User: The target is a CBS domain-containing protein from Chloroflexota, possibly just one domain of it, and the binder is a 91-residue minibinder.

Target sequence: MNVADIMTANPVTITKGSSVYAALDLMAHVGCHHLPVIGSEGHLIGIISANDCRRALDWPILWHDHWREDKRAREITVGSMMTTAPIVIEPDAPAHEAARLMLSQDIRCLPVMRGETLVGILTTSDILMAFINMSKREADSPRVLADTTNSTR

Starting binder: MKRLKEEDVKELRKLAYILFDIADALEANEENDMFAMLLFYILVQEYYAKENEVDDDDLTPEQKKEVNEIFKELLEEIFKEYPEFEKYYKI

Structure prediction before any mutation:
């Protein structure tokens, strides 16, 4: 399978001038933990995670709505906390190549680029969901098992 | 330095066998093996981060080294049960 088969296409994006509050609010609304950061010409310039935002506020893990009351969240910019020059992948790349990059580079998100165009985002959650969906098909499709066994499993 | 509690190691080992049992049942190929390895690495990071009271994506280089050592030790046990997966573990 390819990256495009399991990625989130047309991801919600944010700009570098947006606040950490805006980034966290958008992530909560969309139900994601990473946002691609787009520049003035629509080009990818970075990536920001929920943890980047929480680190900006110097908060311990776990107070999921506390940031809404923190005045600093509206003053700190995405551009000041984002990862610049993120590692990216093409939509036609094999999914195992993406998993290998995530493991070897210790990263959890890959912007998916076709040339200079952002077409998707691939996360470790997408890998988990792909793995789960494959295991469900195997459990529901006994034909493969029947060919390999002439007896009961 | 707190590596992991004994009960967390036991739980990680159990989860690893579940992941690699699923990968083996799906078919031993590079995709399924790499997915299982990545997911298991994430689990090791989460248990380590919980024990050390830090974010799992904000580990210091020394903490990342410890996570990698724990991951390799547990994988060696998995490779005894699933030796075919070892050939794809070249990162």
């Amino acid at each position: 399978m390819n990256v495009a088969d399991i990625m989130t296409a047309n991801p919600v994006t944010i700009t570098k001038g947006s606040s950490v509050y805006a980034a966290l609010d958008l992530m909560a609304h969309v139900g994601c933990h990473h946002l691609p950061v787009i520049g003035s010409e629509g080009h990818l310039i970075g990536i920001i995670s929920a943890n980047d935002c929480r680190r900006a506020l110097d908060w311990p893990i776990l107070w999921h709505d506390h940031w809404r009351e923190d005045k600093r969240a509206r003053e700190i910019t995405v551009g000041s906390m984002m990862t610049t020059a993120p590692i990216v992948i093409e939509p036609d790349a094999p999914a195992h190549e993406a998993a290998r990059l995530m493991l070897s580079q210790d990263i959890r998100c890959l912007p998916v680029m076709r040339g200079e165009t952002l077409v998707g985002i691939l996360t470790t959650s997408d890998i988990l969901m792909a793995f789960i969906n494959m295991s469900k098909r195997e459990a529901d499709s006994p034909r493969v098992l029947a060919d390999t066994t002439n007896s009961t499993r | 330095m707190k590596r992991l509690k004994e009960e967390d190691v036991k739980e990680l080992r159990k989860l690893a066998y579940i992941l690699f049992d699923i990968a083996d049942a799906l078919e031993a190929n590079e995709e399924n093996d790499m997915f299982a390895m990545l997911l298991f690495y994430i689990l090791v990071q989460e248990y380590y981060a919980k024990e050390n009271e830090v974010d799992d994506d904000d580990l210091t280089p020394e903490q990342k080294k410890e996570v990698n050592e724990i991951f390799k030790e547990l994988l060696e046990e998995i490779f005894k049960e699933y030796p075919e997966f070892e050939k794809y573990y070249k990162i």

Where does the binder sit?

Reply: All structures and binding outcomes here come from computation, and none from measurement. The site is mostly helical, with a hydrophobic surface formed by the target's Ala99, Met102, Leu103, Ile127, Leu128, Phe131 and Met134. Around it lie Met1, His96, Arg100, Asp106 and Arg108. The binder lays its second helix along this surface, while its first helix covers target Phe131.

User: What happens with I22M and A23Y together?

Reply: Predicted affinity is far lower. The binder's Ile22 and Ala23, in the first helix, both rest against target Phe131, and the variant has no reliable docked structure. A longer methionine and a much bulkier tyrosine may crowd that ring, though their effects cannot be separated. The starting design remains the running best.

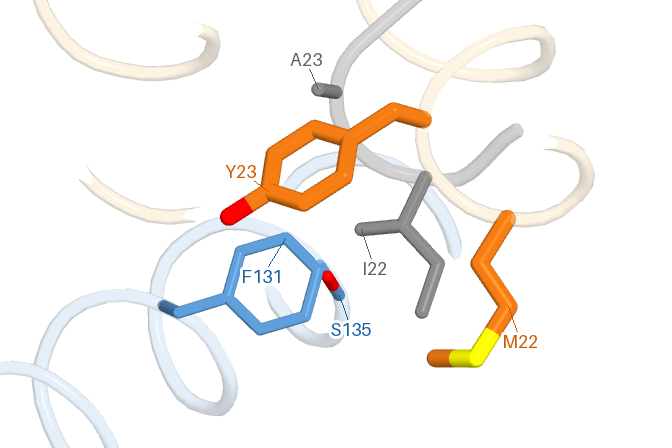
I22M and A23Y near target Phe131 and Ser135, with old side chains in gray, new ones in orange and target residues in blue. Only one of the repeated predictions is pictured each time, with dashes for its possible hydrogen bonds; the text follows the consensus of the predictions, so the two can differ.

User: How about L19V with I22V?

Reply: This variant is predicted to bind far more weakly, and both mutations are dropped. Binder Leu19, like Ile22, contacts target Phe131 from the first helix. The model cannot place the variant with confidence. Valine is still hydrophobic, but it is shorter and favors helices less than leucine, so the pair may leave the ring poorly covered.

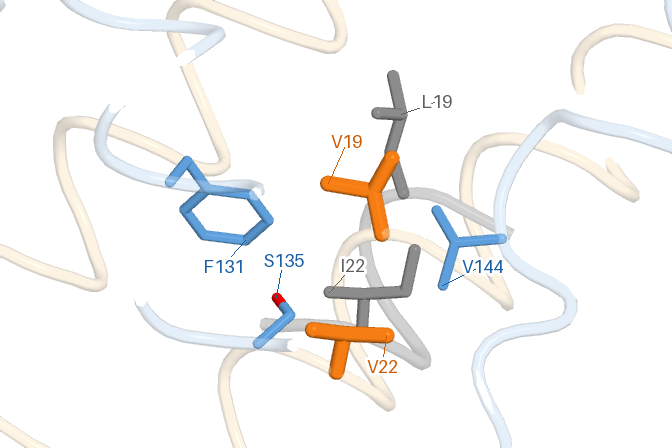
L19V and I22V with target Phe131, Ser135 and Val144.

User: What does I42Y do?

Reply: The modelled interface deteriorates sharply, so isoleucine stays. Binder Ile42, in the second helix, fits against target Arg108 and Thr124. With tyrosine, no dependable binding arrangement emerges, which suggests too little room for a large, rigid ring.

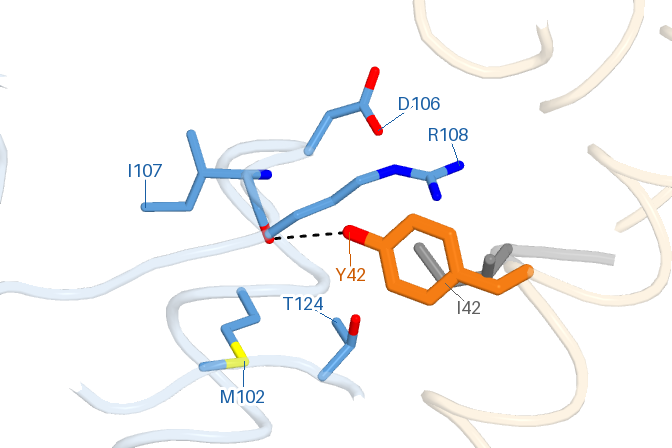
I42Y among target Met102, Asp106, Ile107, Arg108 and Thr124.

User: And E31D?

Reply: Predicted affinity is higher, and this variant becomes the running best. Binder Glu31, early in the second helix, hydrogen-bonds to the backbone of target Met1 and touches Met1 and His96. Aspartate keeps that bond, stays against His96 and adds a hydrogen bond to its backbone. The shorter side chain plausibly holds the carboxylate where it can reach both. Elsewhere, binder Glu46 gains a salt bridge to target Arg108, and binder Asp55 leaves target Ile61.

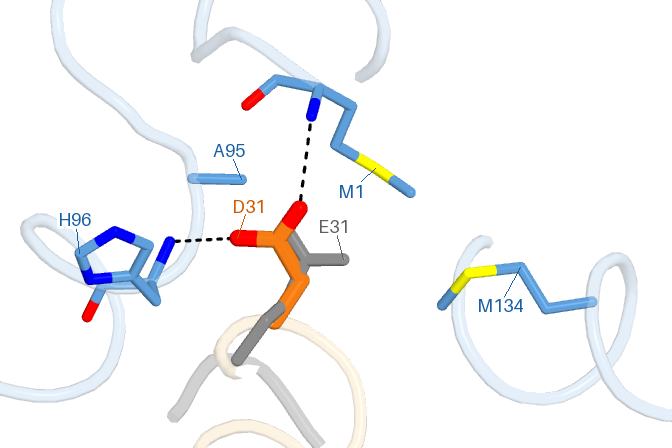
E31D with target Met1, Ala95, His96 and Met134.

User: What about combining A28V and L39V?

Reply: The pair is inferior by the score and is not kept. Binder position 28 lies in a loop and has no consistent target contact as either residue. Binder Leu39, in the second helix, touches target Ile127, Leu128 and Phe131, whereas valine reaches only Leu128. The Glu46 salt bridge also goes, although binder Asp24 gains one with target Arg153. Reduced hydrophobic packing is a likely cause, but A28V could contribute.

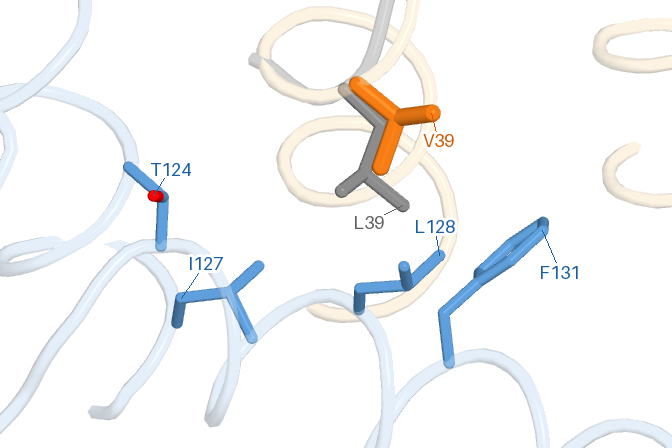
L39V beside target Thr124, Ile127, Leu128 and Phe131.

User: How does E30Q fare?

Reply: Predicted affinity is essentially unchanged, and the running best keeps its glutamate. Binder Glu30, at the start of the second helix, leans on target His96. Glutamine does too and adds a hydrogen bond to it, while binder Phe35 picks up target Ala130. These gains bring no clear benefit, but the negative charge appears dispensable.

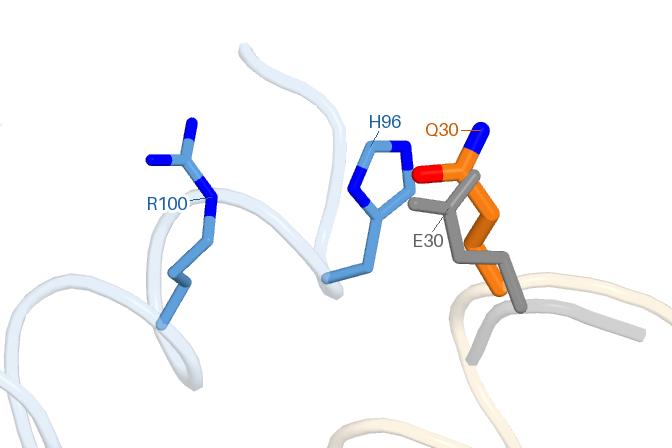
E30Q near target His96 and Arg100.

User: What is the result of Y41R?

Reply: The variant is predicted to bind more weakly, so tyrosine is retained. Binder Tyr41, in the second helix, lies against target Leu103. Arginine keeps that contact and forms a salt bridge with target Asp106, but binder Gln45 loses its hydrogen bonds to target Asp106 and Arg108. The new charge pair may displace a more useful polar network, and a flexible arginine may cover Leu103 less well than a ring.

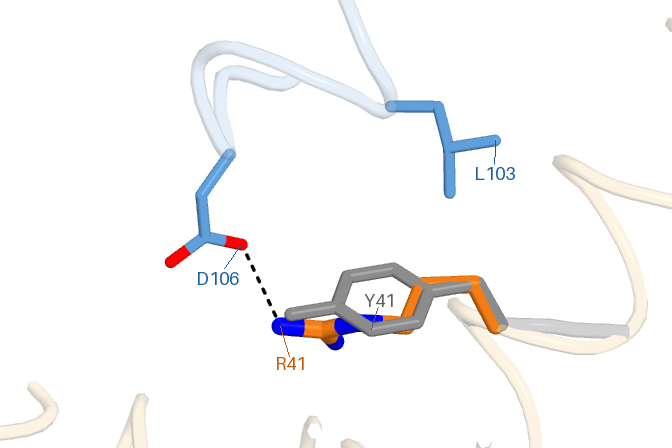
Y41R with target Leu103 and Asp106.

User: And L38E?

Reply: Predicted affinity is much lower, and the mutation is discarded. Binder Leu38, midway along the second helix, nestles among target Ala99, Met102, Leu103 and Ile127. The glutamate variant yields no trustworthy pose, probably because burying a charge among nonpolar side chains costs it its water without supplying a partner.

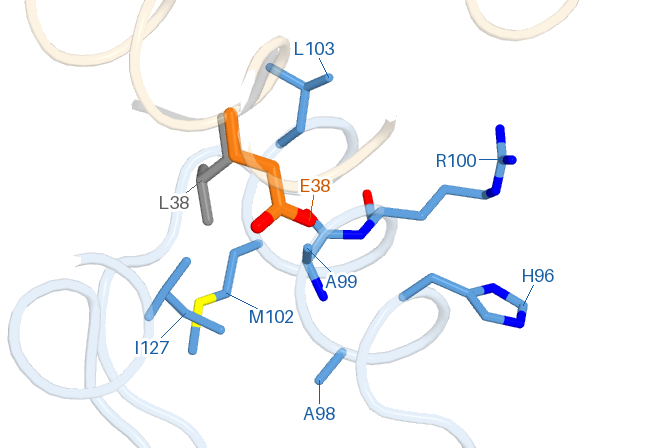
L38E laid onto the earlier design's pose, amid target His96, Ala98, Ala99, Arg100, Met102, Leu103 and Ile127.

User: What does Y88E change?

Reply: The score is about level, and the running best stands. Binder Tyr88, in the fourth helix, only grazes target Arg100 in the running best, and glutamate makes no lasting target contact. There seems to be little interaction to lose here.

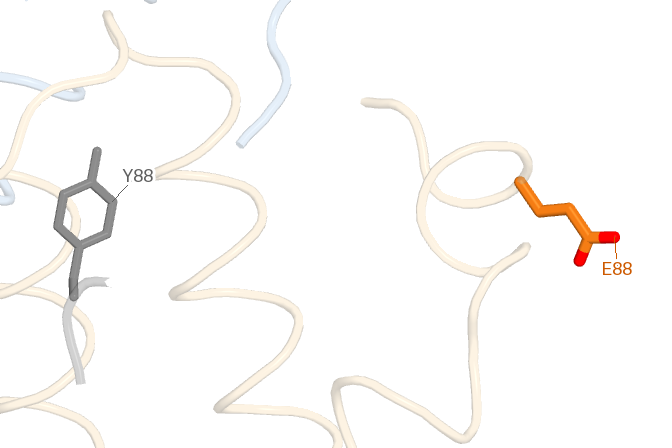
Y88E with the old binder laid onto the new pose, and no target residue close enough to draw.

User: How do E30T and D55I do together?

Reply: They are far inferior by the score, and neither is carried forward. Binder Glu30 touches target His96, and binder Asp55, in a loop, now touches target Asn51. The variant's placement is too uncertain to give new contacts. Threonine may suit the helix less well than glutamate or glutamine, or isoleucine may disturb the acidic loop, but the pair cannot tell us which.

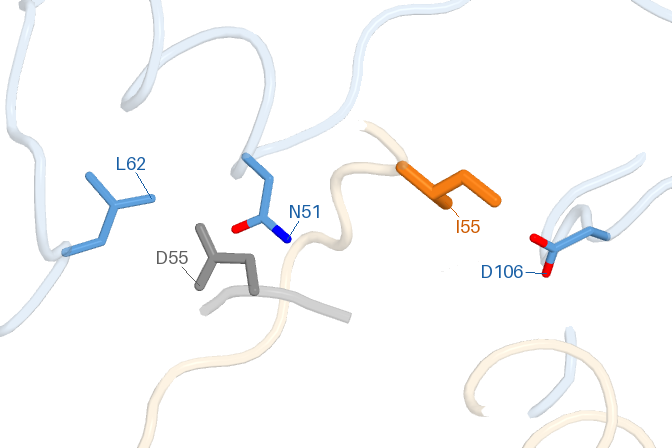
D55I laid onto the earlier design's pose, with target Asn51, Leu62 and Asp106.

User: What about L26Q?

Reply: The modelled interface improves, making this the running best, with E31D retained. Binder Leu26, in the first helix, contacts target Met134 and Glu138, and glutamine keeps only Glu138. A polar amide may suit this charged border better than leucine. Binder Phe35 also gains target Ala130, but that happens with E30Q too without benefit, so the contacts do not fully explain the improvement.

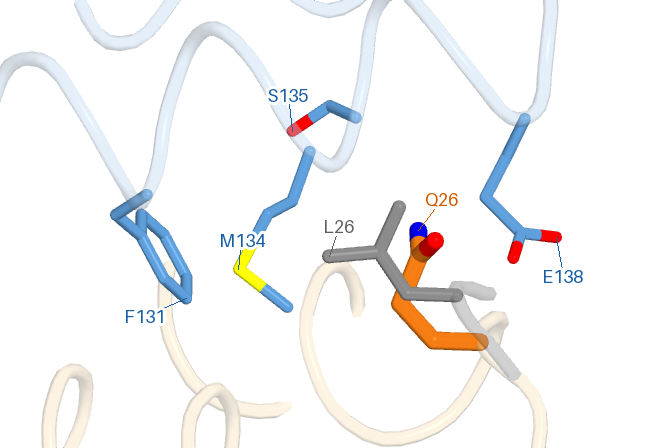
L26Q with target Phe131, Met134, Ser135 and Glu138.

User: What happens with I91F?

Reply: Predicted affinity holds about steady, so isoleucine stays. This is the binder's terminal residue, and either side chain rests on target Leu103. The larger ring finds no additional partner.

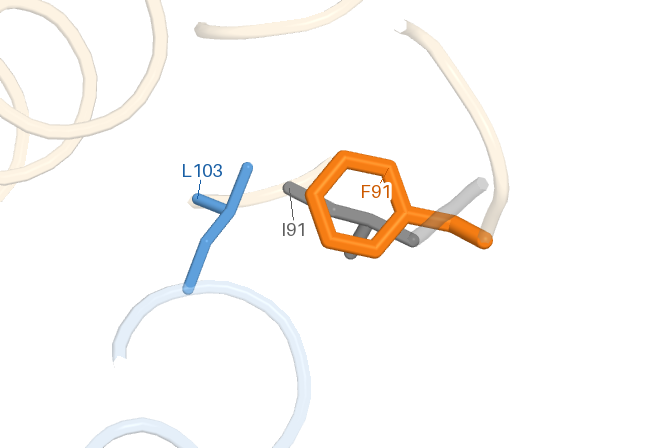
I91F next to target Leu103.

User: And I18Q together with N32A?

Reply: This variant is predicted to bind more tightly, and both mutations join the running best. Binder position 18, in the first helix, has no stable target contact before or after. Binder Asn32, in the second helix, touches target Met134, while alanine only brushes Phe131 and Met134. Meanwhile binder Ile22 gains target Ser135, and binder Gln26 moves from target Glu138 to Met134. A small, helix-favoring alanine might let the helices settle closer, but I18Q may matter as well, so neither earns the credit alone.

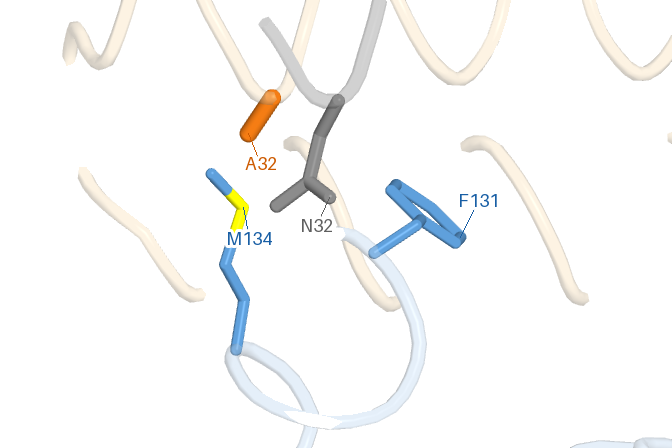
N32A beside target Phe131 and Met134.

User: What do D31Y and D56S give?

Reply: Predicted affinity is lower, and both aspartates stay. Tyrosine at binder position 31 spreads across target Met1, Pro94, Ala95 and His96 and keeps the hydrogen bond to the Met1 backbone, but loses the one to His96. In the binder's loop, Asp56 packs against target Arg108 and forms a salt bridge with it, whereas serine offers only a hydrogen bond. The broader packing apparently fails to compensate, though either mutation could be responsible.

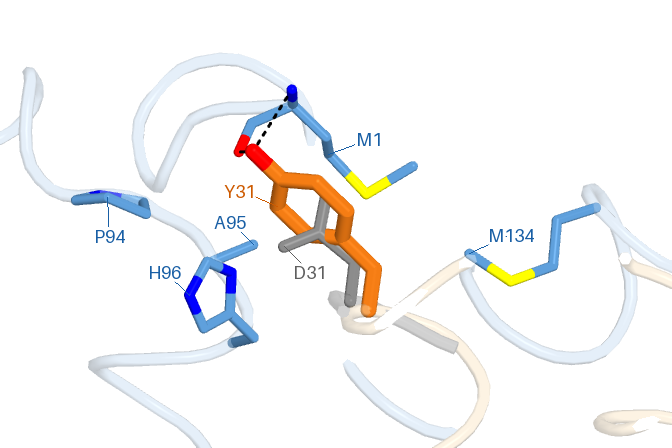
D31Y with target Met1, Pro94, Ala95, His96 and Met134.

User: How does L15Q fare?

Reply: It is comparable by the score and is not adopted. Binder Leu15, in the first helix, has no persistent target contact, and glutamine only skims target Val144 and Thr148. The position seems too peripheral for this swap to matter.

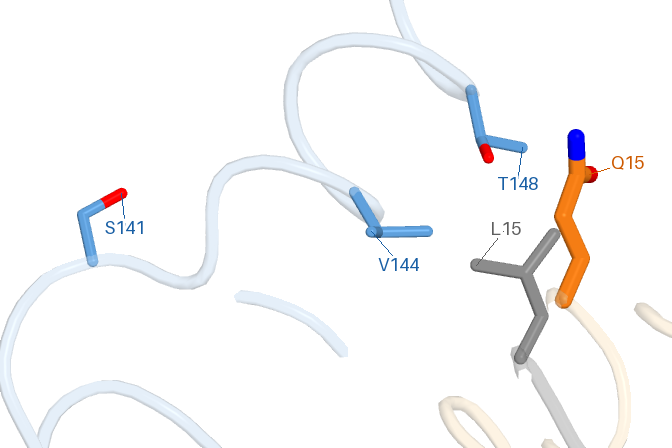
L15Q near target Ser141, Val144 and Thr148.

User: Which design is best overall?

Reply: The one carrying I18Q, L26Q, E31D and N32A. It is far superior to the start by the score, and its interface is predicted with confidence.

Final binder: MKRLKEEDVKELRKLAYQLFDIADAQEANEDADMFAMLLFYILVQEYYAKENEVDDDDLTPEQKKEVNEIFKELLEEIFKEYPEFEKYYKI

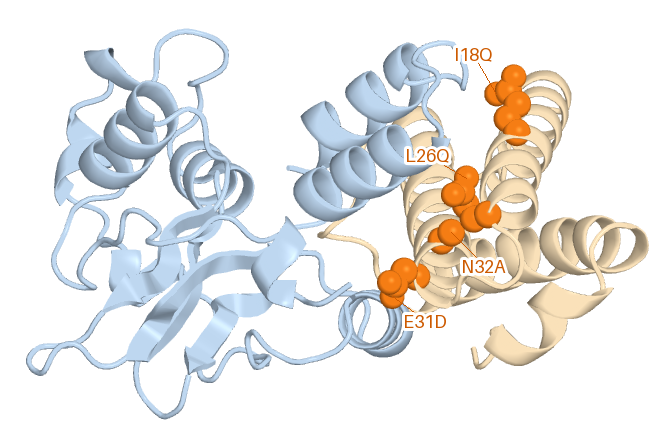
The whole final complex, with the target in pale blue, the binder in pale orange and side chains that differ from the start as orange spheres.

User: So what does this target want from a binder?

Reply: The predictions favor a hydrophobic second helix, with binder Met34, Phe35, Leu38 and Leu39 covering the target surface from Ala99 to Phe131. Binder Tyr41 suits target Leu103, and Ile42 suits target Thr124. Around target Phe131, they favor keeping binder Leu19, Ile22 and a small residue at 23, although these were only changed in pairs.

At the edges, they favor a short acid at binder position 31 for the target's Met1 and His96 backbone, and glutamine at 26, with Gln18 and Ala32 supported as a pair. The best model also keeps binder Gln45 bonded to target Asp106 and Arg108, and salt bridges from binder Asp56, Asp57 and Lys64 to target Arg108, Arg55 and Asp106, respectively. Binder positions 15, 88 and 91 tolerate the swaps tried.

The predictions argue against a charge at binder position 38, a bulky ring at 42, an arginine at 41 that comes at the expense of Gln45's hydrogen bonds, and probably against shortening the side chains that cover target Phe131.